Client: The target is a bacterial N-acetyltransferase.

Target: MMYLETERLIVRSLQQSDELPFIEMASDGSLTEIYGDCGECHKWMGRFISEAMELEALNNPRNEYLAFAIEEKVSHAVVGSVGSSFYEDFDEVGVTYFIGAKYRGNGYAAEALLSFVNYLCTTYDIAKLVATANVHNIASCKTLEQADFVLVETKMYQDLYDECEGMSNIYIRKK

Starting antibody, VH then VL: VH: EVQLQESGPSLVKPSQTLSLTCSVTGVYVFMTRLNWIRKFPGNKFEYMGYIFFFRQRFYNPSLKSRISFTRDTSKNQFYLKLNSVTTEDTATYYCAIDRVGIWGAGTTVTVSS VL: DVVMTQSPVSLPVSLGDQASISCRSSQSLQDSNGEDELHWFLQKPGQSPKLLIYKNKPASSGVPDRFSGSGSGTDFTFKISRVEAEDLGVYFCFQSYSKPYTFGGGTKLEIK

Folding the sequences together gives this model.
Amino acid sequence: MMYLETERLIVRSLQQSDELPFIEMASDGSLTEIYGDCGECHKWMGRFISEAMELEALNNPRNEYLAFAIEEKVSHAVVGSVGSSFYEDFDEVGVTYFIGAKYRGNGYAAEALLSFVNYLCTTYDIAKLVATANVHNIASCKTLEQADFVLVETKMYQDLYDECEGMSNIYIRKK
Amino acid sequence: EVQLQESGPSLVKPSQTLSLTCSVTGVYVFMTRLNWIRKFPGNKFEYMGYIFFFRQRFYNPSLKSRISFTRDTSKNQFYLKLNSVTTEDTATYYCAIDRVGIWGAGTTVTVSS
Amino acid sequence: DVVMTQSPVSLPVSLGDQASISCRSSQSLQDSNGEDELHWFLQKPGQSPKLLIYKNKPASSGVPDRFSGSGSGTDFTFKISRVEAEDLGVYFCFQSYSKPYTFGGGTKLEIK
């Protein structure tokens, strides 16, 4: 089980009760870059959370993905997620994160991501992390930089589920 | 109930591309871990790989240069393409979902001249 | 890759016998909760593989009590306490601890 505290947030293991808040955050379509077409997320979110809980027990981010909840300390509201997976195209562990639309603009993404990447690097002895963001996604690029990711390349890139190539920033964070 | 059914050619010539379809009912393929596995003559299984959300895919390194997986959520199907086949690719091909808990019935593909 | 070594290759039995199948992995399959990522499948001729044992425990309440998994780490045993005709087929162990996931070579359970 994972439990990380920041100034305002708790980053913690997923639990089945996270299903409803995750469905709510995904339902406005703003998480398409993370989950793809979220129009019927109620049909799959519960199975996703159950799998993520099982995969956390494997404790091997180079092998399987990890996904965690972000919670506000005071309100206990579930406000987002951080996660990792192995990015085959870069041969490195990569990170993904989101904040629900009504909680954005508070610096929560950078606060949670910085704590999470420190956890990944120390817990799993990972020397280097990767992240990608479309160059037009200014908020994601800024969040990565605030979490000490460094831009190393900008190129035309097509992710596994993208329909076409887009200009993307490739970021690296060293331990 | 969840059901998976593989379909495609039963005979493919060497150097051609093998294309298989997995049709799924009872679960939505969009957010499901989608696997391909094959069984060679002699009861030897090989895990070929998967696709999933979170920008995840895995292809067995032994196949990485020749293999690709795609999906079509409107049809609730996912697909295997294996390029440049040889007689050593003769096998029964299975699709499976999740952490390989539910399998299709399999489709036998023979690669021969 | 994790190598899964299964024995015996063929196991002839009489109905009602106890059957025991061994599976050994080239590395530990134990996760951080102390559970083993070791599974057992039965495949009958012309049928899809069916999961019987998941993480070394019955996969569902529908799995007959006569099937069990034991062992831990690198050495695992699948047992049938009283073999029935419907149990005949090829049994495979399978690890989902490390990619690529790998299978044992199979054990054919057949009538003497």
């Amino acid at each position: 089980m994972m439990y990380l505290e920041t100034e305002r947030l708790i980053v913690r293991s997923l639990q089945q009760s996270d299903e409803l808040p995750f469905i709510e955050m995904a339902s406005d379509g703003s998480l398409t870059e993370i989950y793809g077409d979220c129009g019927e997320c109620h049909k799959w979110m519960g199975r996703f959370i159950s799998e993520a809980m099982e995969l956390e027990a494997l404790n091997n981010p180079r092998n399987e993905y990890l996904a965690f909840a972000i919670e506000e300390k005071v309100s206990h509201a579930v406000v987002g997620s951080v996660g990792s997976s192995f990015y085959e195209d870069f041969d490195e562990v990569g990170v993904t994160y989101f904040i629900g639309a009504k909680y954005r603009g508070n610096g929560y993404a950078a606060e949670a991501l910085l704590s999470f990447v420190n956890y990944l690097c120390t817990t799993y002895d990972i020397a280097k992390l990767v992240a990608t963001a479309n160059v037009h996604n200014i908020a994601s690029c800024k969040t990565l930089e605030q979490a000490d990711f460094v831009l190393v390349e900008t190129k035309m890139y097509q992710d596994l589920y993208d329909e076409c190539e887009g200009m993307s920033n490739i970021y690296i964070r060293k331990k | 109930e969840v059901q998976l059914q593989e379909s495609g050619p039963s005979l493919v010539k060497p150097s051609q591309t093998l294309s298989l379809t997995c049709s799924v009912t009872g679960v939505y393929v969009f957010m499901t871990r989608l696997n391909w596995i094959r069984k060679f003559p002699g009861n030897k299984f090989e895990y070929m790989g998967y696709i999933f959300f979170f920008r995840q895919r895995f292809y067995n390194p032994s196949l990485k240069s020749r293999i690709s997986f795609t999906r079509d959520t409107s049809k609730n199907q996912f697909y295997l393409k294996l390029n440049s086949v040889t007689t050593e690719d003769t096998a029964t091909y299975y699709c499976a979902i999740d952490r390989v808990g539910i399998w299709g019935a399999g489709t036998t593909v023979t690669v021969s001249s | 890759d994790v190598v899964m070594t299964q024995s015996p290759v063929s196991l002839p039995v009489s109905l009602g016998d106890q059957a025991s199948i061994s599976c050994r992995s080239s590395q530990s399959l134990q996760d951080s909760n102390g559970e083993d990522e070791l599974h057992w499948f039965l495949q009958k001729p012309g049928q899809s593989p069916k999961l019987l044992i998941y993480k070394n425990k019955p996969a569902s309440s529908g799995v007959p009590d006569r099937f069990s998994g034991s062992g831990s780490g690198t050495d695992f045993t699948f047992k049938i306490s009283r073999v029935e005709a419907e149990d005949l087929g090829v049994y495979f162990c399978f690890q989902s601890y490390s990619k690529p996931y790998t299978f044992g070579g199979g054990t054919k359970l057949e009538i003497k």

Every structure and every binding change discussed here is computed, not measured in a lab, and residues are numbered sequentially along each chain.

Trial 1 makes the edit N33G in CDR-L1 of VL. In the template, VL Asn33 only grazes the target's Ala57. Does the variant bind more tightly than the template?

Consultant: No, it is predicted to bind less tightly, so the template stays. VL Gly33 still just grazes Ala57, so direct contacts don't explain the loss. Glycine is flexible, and a looser loop is one possible cause.

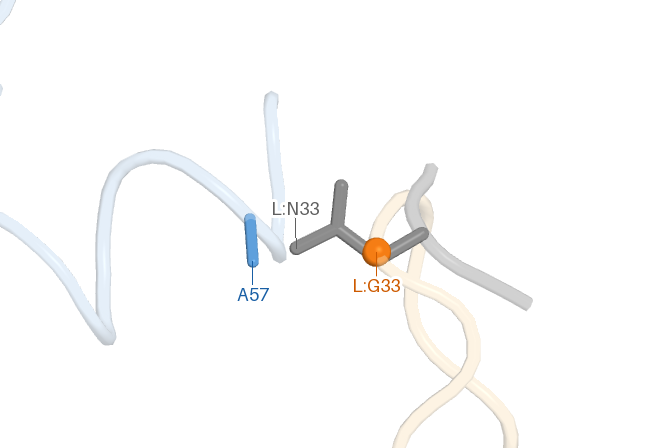
Close-up of VL N33G beside the target's Ala57, with the old side chain in gray, the new one in orange and the target in blue. Throughout, dashed lines are the polar contacts of just the one model drawn; some don't hold up in repeat predictions, and the text doesn't count them.

Client: Trial 2 pairs two CDR-H1 edits in VH, F30K and T32S. VH Phe30 packs against the target's Tyr35, Gly36 and Asp37, while VH Thr32 makes only slight contact with Arg47. Do these edits do anything to binding?

Consultant: Not really; the prediction is about neutral, and the template is unchanged. VH Lys30 hydrogen-bonds through its side chain to the backbone of Tyr35 and Asp37, and VH Ser32 hydrogen-bonds to Arg47. Perhaps the new polar contacts roughly repay the lost aromatic packing.

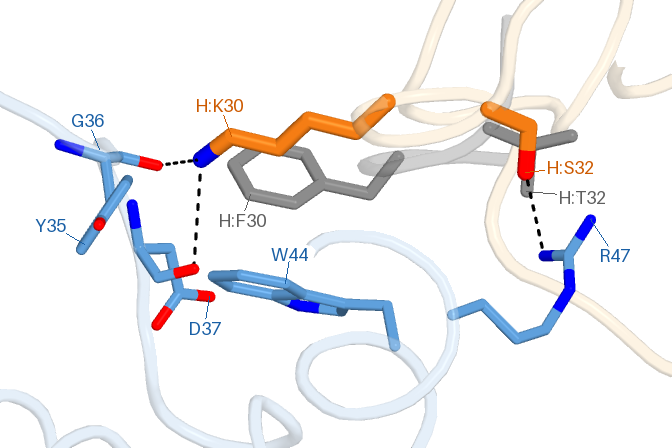
Close-up of VH F30K and T32S with the target's Tyr35, Gly36, Asp37, Trp44 and Arg47.

Client: Trial 3 combines R57V in CDR-H2 of VH with S32W in CDR-L1 of VL. VH Arg57 forms a salt bridge with the target's Asp89 and packs on Leu160. VL Ser32 hydrogen-bonds to Ala57 through both its backbone and its side chain. Gain, loss or neutral?

Consultant: Loss, by prediction, and the template stays. VH Val57 merely brushes Glu88, and VL Trp32 packs on Asn59 without the hydrogen bonds to Ala57. The missing polar contacts on both chains may well matter, but the trial can't say which edit costs more.

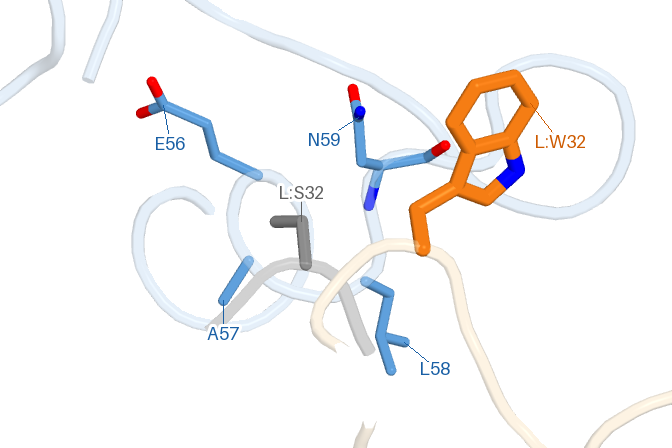
Close-up of VL S32W with the target's Glu56, Ala57, Leu58 and Asn59.

Client: Trial 4 is R33Y in CDR-H1 of VH. VH Arg33 forms salt bridges with two target acids, Glu51 and Glu64. How is the favourability of binding affected?

Consultant: It goes down, and by a large margin in the prediction, so the template stays. The model doesn't place VH Tyr33 with confidence, so its contacts can't be read. The likely reason is charge: tyrosine is neutral and can't replace arginine between two glutamates.

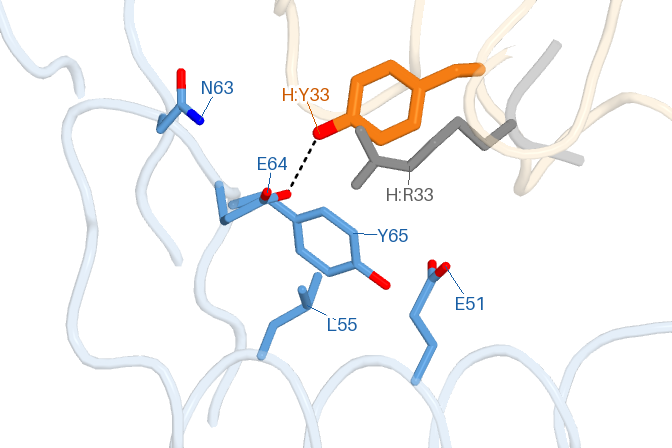
Close-up of VH R33Y with the target's Glu51, Leu55, Asn63, Glu64 and Tyr65.

Client: Trial 5 is M31G, also in CDR-H1 of VH. VH Met31 packs on the target's Trp44. Does the variant bind more tightly than the template?

Consultant: Yes, more tightly, according to the prediction, and M31G is carried forward in a new template. VH Gly31 has only slight contact with Trp44 and Arg47, but VH Phe30 and Phe53 now pack on Trp44, and VH Tyr28 on Lys43. Removing the bulky side chain probably makes room for these neighbours.

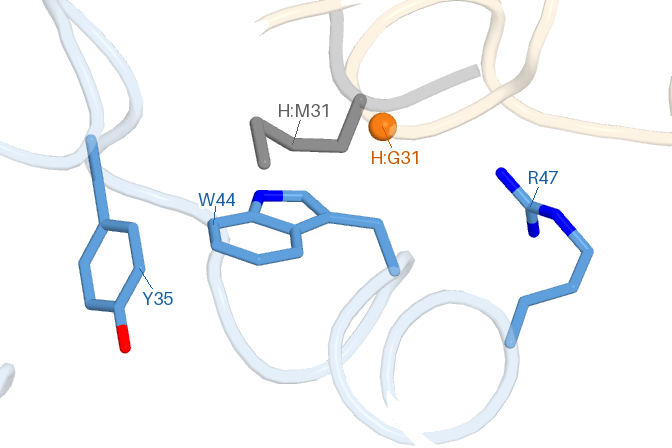
Close-up of VH M31G with the target's Tyr35, Trp44 and Arg47.

Client: Trial 6 tests T32S in VH alone. In the current template, VH Thr32 hydrogen-bonds to the target's Arg47. Does the edit do anything to binding?

Consultant: Not really; it is predicted to be about neutral, and the template stays. VH Ser32 keeps the hydrogen bond to Arg47, presumably because both residues carry a hydroxyl.

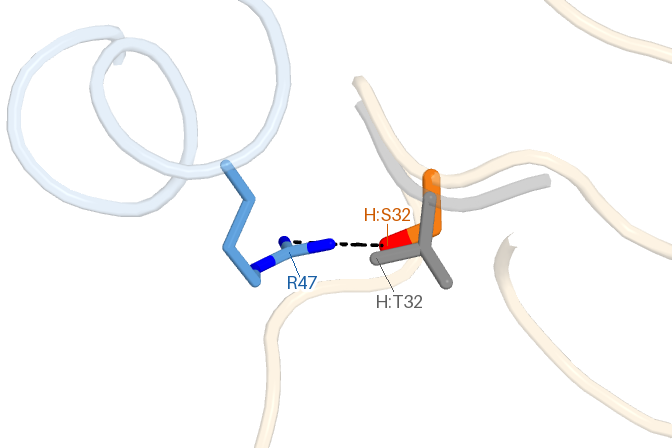
Close-up of VH T32S with the target's Arg47.

Client: Trial 7 pairs F30R in CDR-H1 with Q56N in CDR-H2, both in VH. VH Phe30 packs on the target's Tyr35 and Trp44. VH Gln56 packs on Tyr65 and hydrogen-bonds to Ser85. Gain, loss or neutral?

Consultant: Gain, by prediction, and both edits join the template. VH Arg30 packs on Asp37 and Trp44, and VH Asn56 packs on Tyr65 and Ser85. Arginine's positive charge suits Asp37, but lysine at position 30 brought no clear gain in trial 2, so charge alone is not a full explanation. The two edits' shares can't be separated.

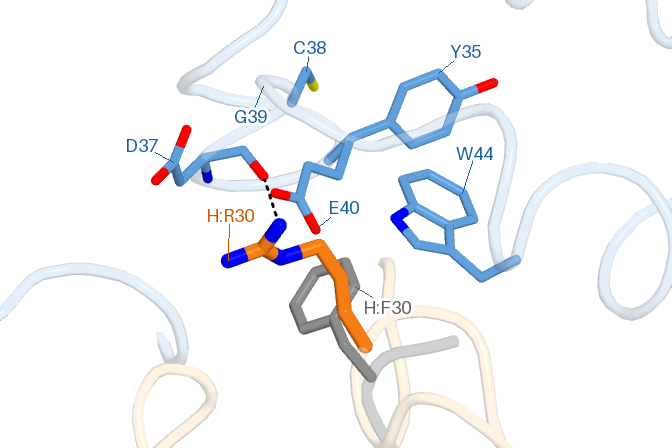
Close-up of VH F30R with the target's Tyr35, Asp37, Cys38, Gly39, Glu40 and Trp44.

Client: Trial 8 joins F53Y in CDR-H2 of VH with Y97F in CDR-L3 of VL. VH Phe53 packs on the target's Tyr35, Trp44, Phe48 and Tyr161. VL Tyr97 packs on Leu58, and its backbone hydrogen-bonds to Asn63. How is the favourability of binding affected?

Consultant: It goes down in the prediction, and the template stays. VH Tyr53 keeps only faint contact with Ile34, Tyr35 and Leu160. VL Phe97 still packs on Leu58, but the backbone bond to Asn63 is gone. Tyrosine's polar hydroxyl may fit poorly among the target's aromatic rings, though this trial doesn't isolate either edit.

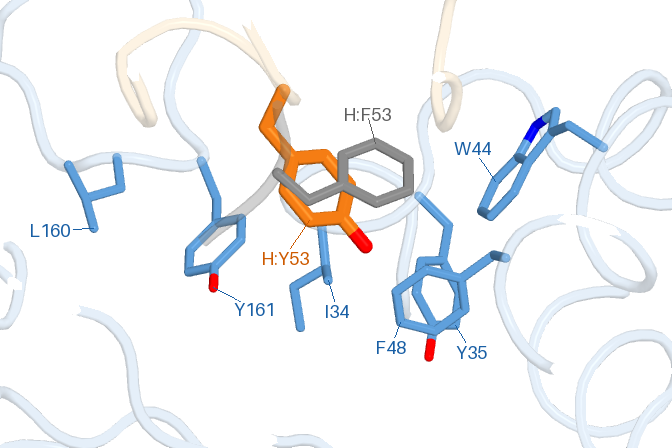
Close-up of VH F53Y with the target's Ile34, Tyr35, Trp44, Phe48, Leu160 and Tyr161.

Client: Trial 9 is F52W in CDR-H2 of VH. VH Phe52 packs on the target's Phe48 and Tyr65. Does the variant bind more tightly than the template?

Consultant: No, less tightly, as predicted, so the template stays. VH Trp52 packs on the same two residues, so its contacts don't explain the loss. Tryptophan's larger size may be a poor fit.

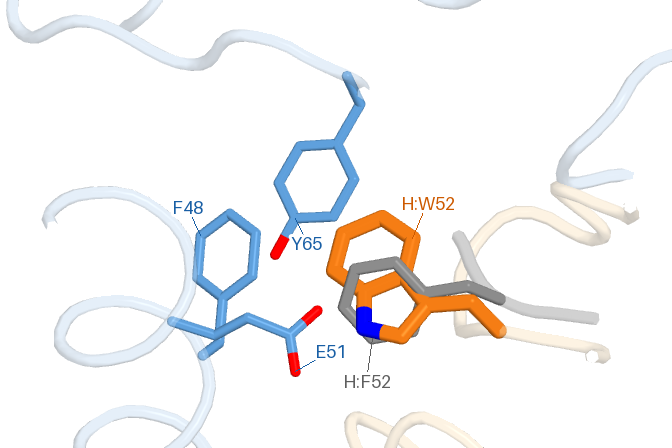
Close-up of VH F52W with the target's Phe48, Glu51 and Tyr65.

Client: Trial 10 returns to CDR-H1 of VH with G31K. VH Gly31 only skims the target's Trp44 and Phe48. Does the edit do anything to binding?

Consultant: Yes, it is predicted to weaken it greatly, and the template stays. VH Lys31 packs on Trp44, and its side chain hydrogen-bonds to the backbone of Tyr35 and Asp37, yet these contacts don't rescue the design. As with methionine here, bulk is the likely problem.

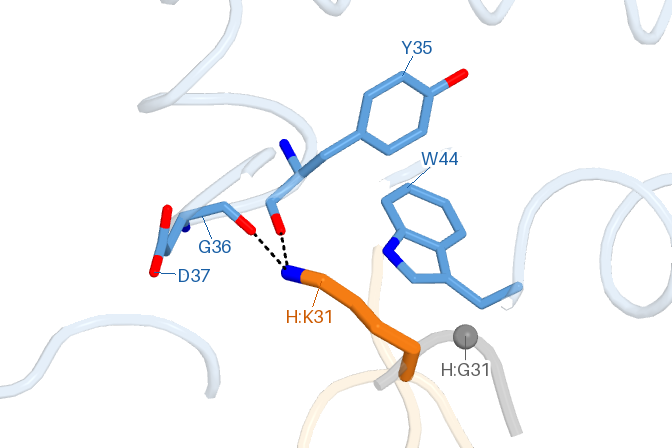
Close-up of VH G31K with the target's Tyr35, Gly36, Asp37 and Trp44.

Client: Trial 11 pairs R30L in CDR-H1 with D98E in CDR-H3, both in VH. VH Arg30 packs on the target's Asp37 and Trp44. VH Asp98 forms a salt bridge with Arg47, though it also lies near the like-charged Glu51. Gain, loss or neutral?

Consultant: About neutral, by prediction, so the template stays. VH Leu30 packs on Gly36, Asp37 and Tyr161, and VH Glu98 keeps the salt bridge to Arg47, as expected when one acid replaces another.

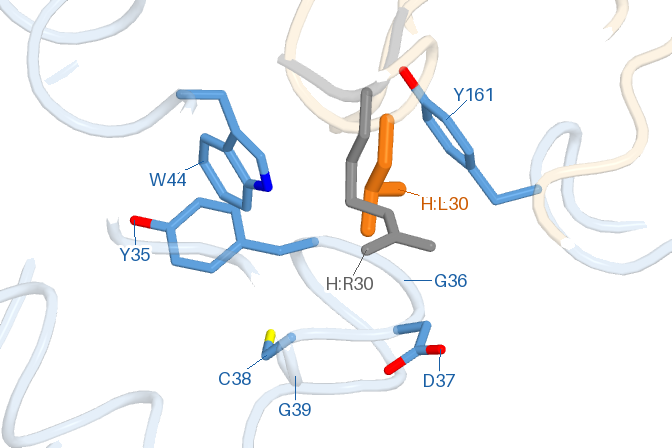
Close-up of VH R30L with the target's Tyr35, Gly36, Asp37, Cys38, Gly39, Trp44 and Tyr161.

Client: Trial 12 combines I97P in CDR-H3 of VH with Y101R in CDR-L3 of VL. VH Ile97 lightly touches the target's Arg47, and VL Tyr101 hydrogen-bonds to Glu64. How is the favourability of binding affected?

Consultant: It goes down sharply in the prediction, and the template stays. VL Arg101 gains a salt bridge with Glu64, while VH Pro97 has no steady contact with the target. Rigid proline may disturb the CDR-H3 loop, but the trial doesn't separate the two edits.

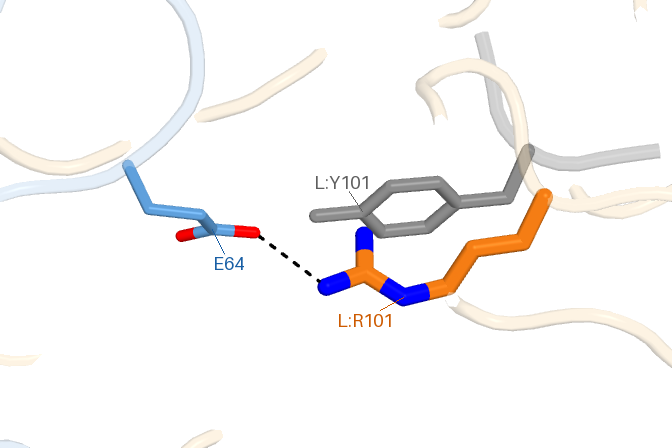
Close-up of VL Y101R with the target's Glu64.

Client: Trial 13 tests Y97F in VL alone. VL Tyr97 packs on the target's Leu58, with its backbone hydrogen-bonded to Asn63. Does the variant bind more tightly than the template?

Consultant: No, about as tightly, by prediction, and the template stays. VL Phe97 keeps both contacts, so the tyrosine hydroxyl seems dispensable. That points to F53Y as the likelier source of the loss in trial 8.

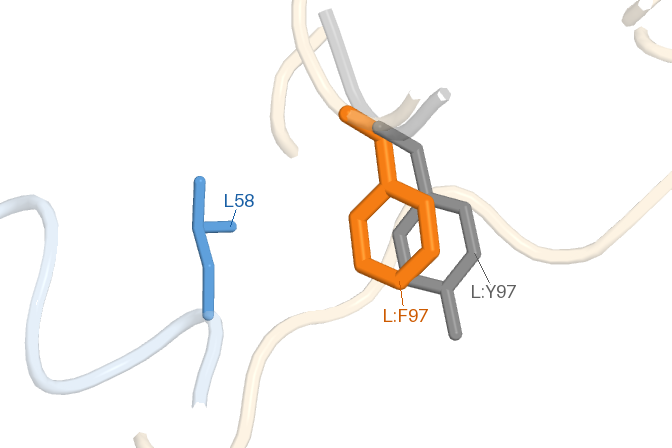
Close-up of VL Y97F with the target's Leu58.

Client: Trial 14 pairs Y28D in CDR-H1 of VH with S32T in CDR-L1 of VL. VH Tyr28 packs on the target's Lys43, and VL Ser32 makes its backbone and side-chain hydrogen bonds to Ala57. Do these edits do anything to binding?

Consultant: Yes, together they are predicted to strengthen it, and both are carried forward. VH Asp28 packs on Trp44. VL Thr32 keeps the hydrogen bonds to Ala57 and also packs on Ala57 and Asn59, perhaps through its extra methyl group. Neither edit can claim the gain alone.

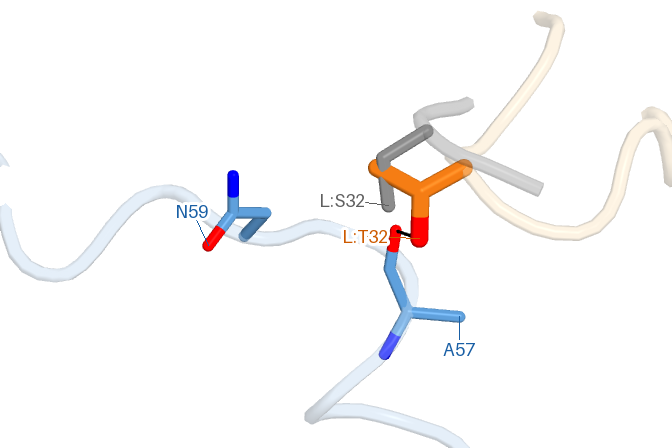
Close-up of VL S32T with the target's Ala57 and Asn59.

Client: Which design is the overall best?

Consultant: The one from trial 14, predicted to bind far better than the start. It carries Y28D, F30R, M31G and Q56N in VH, and S32T in VL.

Final design, VH then VL: VH: EVQLQESGPSLVKPSQTLSLTCSVTGVDVRGTRLNWIRKFPGNKFEYMGYIFFFRNRFYNPSLKSRISFTRDTSKNQFYLKLNSVTTEDTATYYCAIDRVGIWGAGTTVTVSS VL: DVVMTQSPVSLPVSLGDQASISCRSSQSLQDTNGEDELHWFLQKPGQSPKLLIYKNKPASSGVPDRFSGSGSGTDFTFKISRVEAEDLGVYFCFQSYSKPYTFGGGTKLEIK

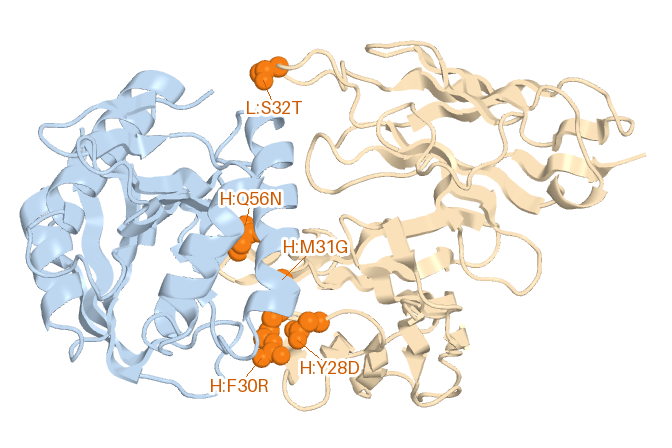
The whole final complex, target in pale blue and binder in pale orange, with the side chains that differ from the start shown as orange spheres.

Client: What does this target want from a binder?

Consultant: The predictions favor a positive charge at VH 33, where arginine meets Glu51 and Glu64; neutral tyrosine is heavily penalized. They favor phenylalanine at VH 52, since tryptophan loses ground, and probably at VH 53, which faces Tyr35, Trp44 and Phe48. VH Phe54 packs nearby but is never varied.

VH 31 should be tiny: glycine beats methionine, and lysine is far worse. VH 30 is more forgiving. Arginine arrives with a gain shared with Q56N, while lysine and leucine look neutral in their pairings. VH 98 appears to need an acid for Arg47, and either aspartate or glutamate seems to serve. Serine and threonine are interchangeable at VH 32.

On VL, position 32 suits a small hydroxyl residue that can hydrogen-bond to Ala57. Tryptophan there falls in a losing pair, so its own cost is uncertain. VL 97 needs an aromatic ring on Leu58 more than a hydroxyl, and VL Asn33 is better kept than changed to glycine.

Treat three edits with caution: valine at VH 57, proline at VH 97 and arginine at VL 101. Each appears only in a losing pair, so its individual blame remains open.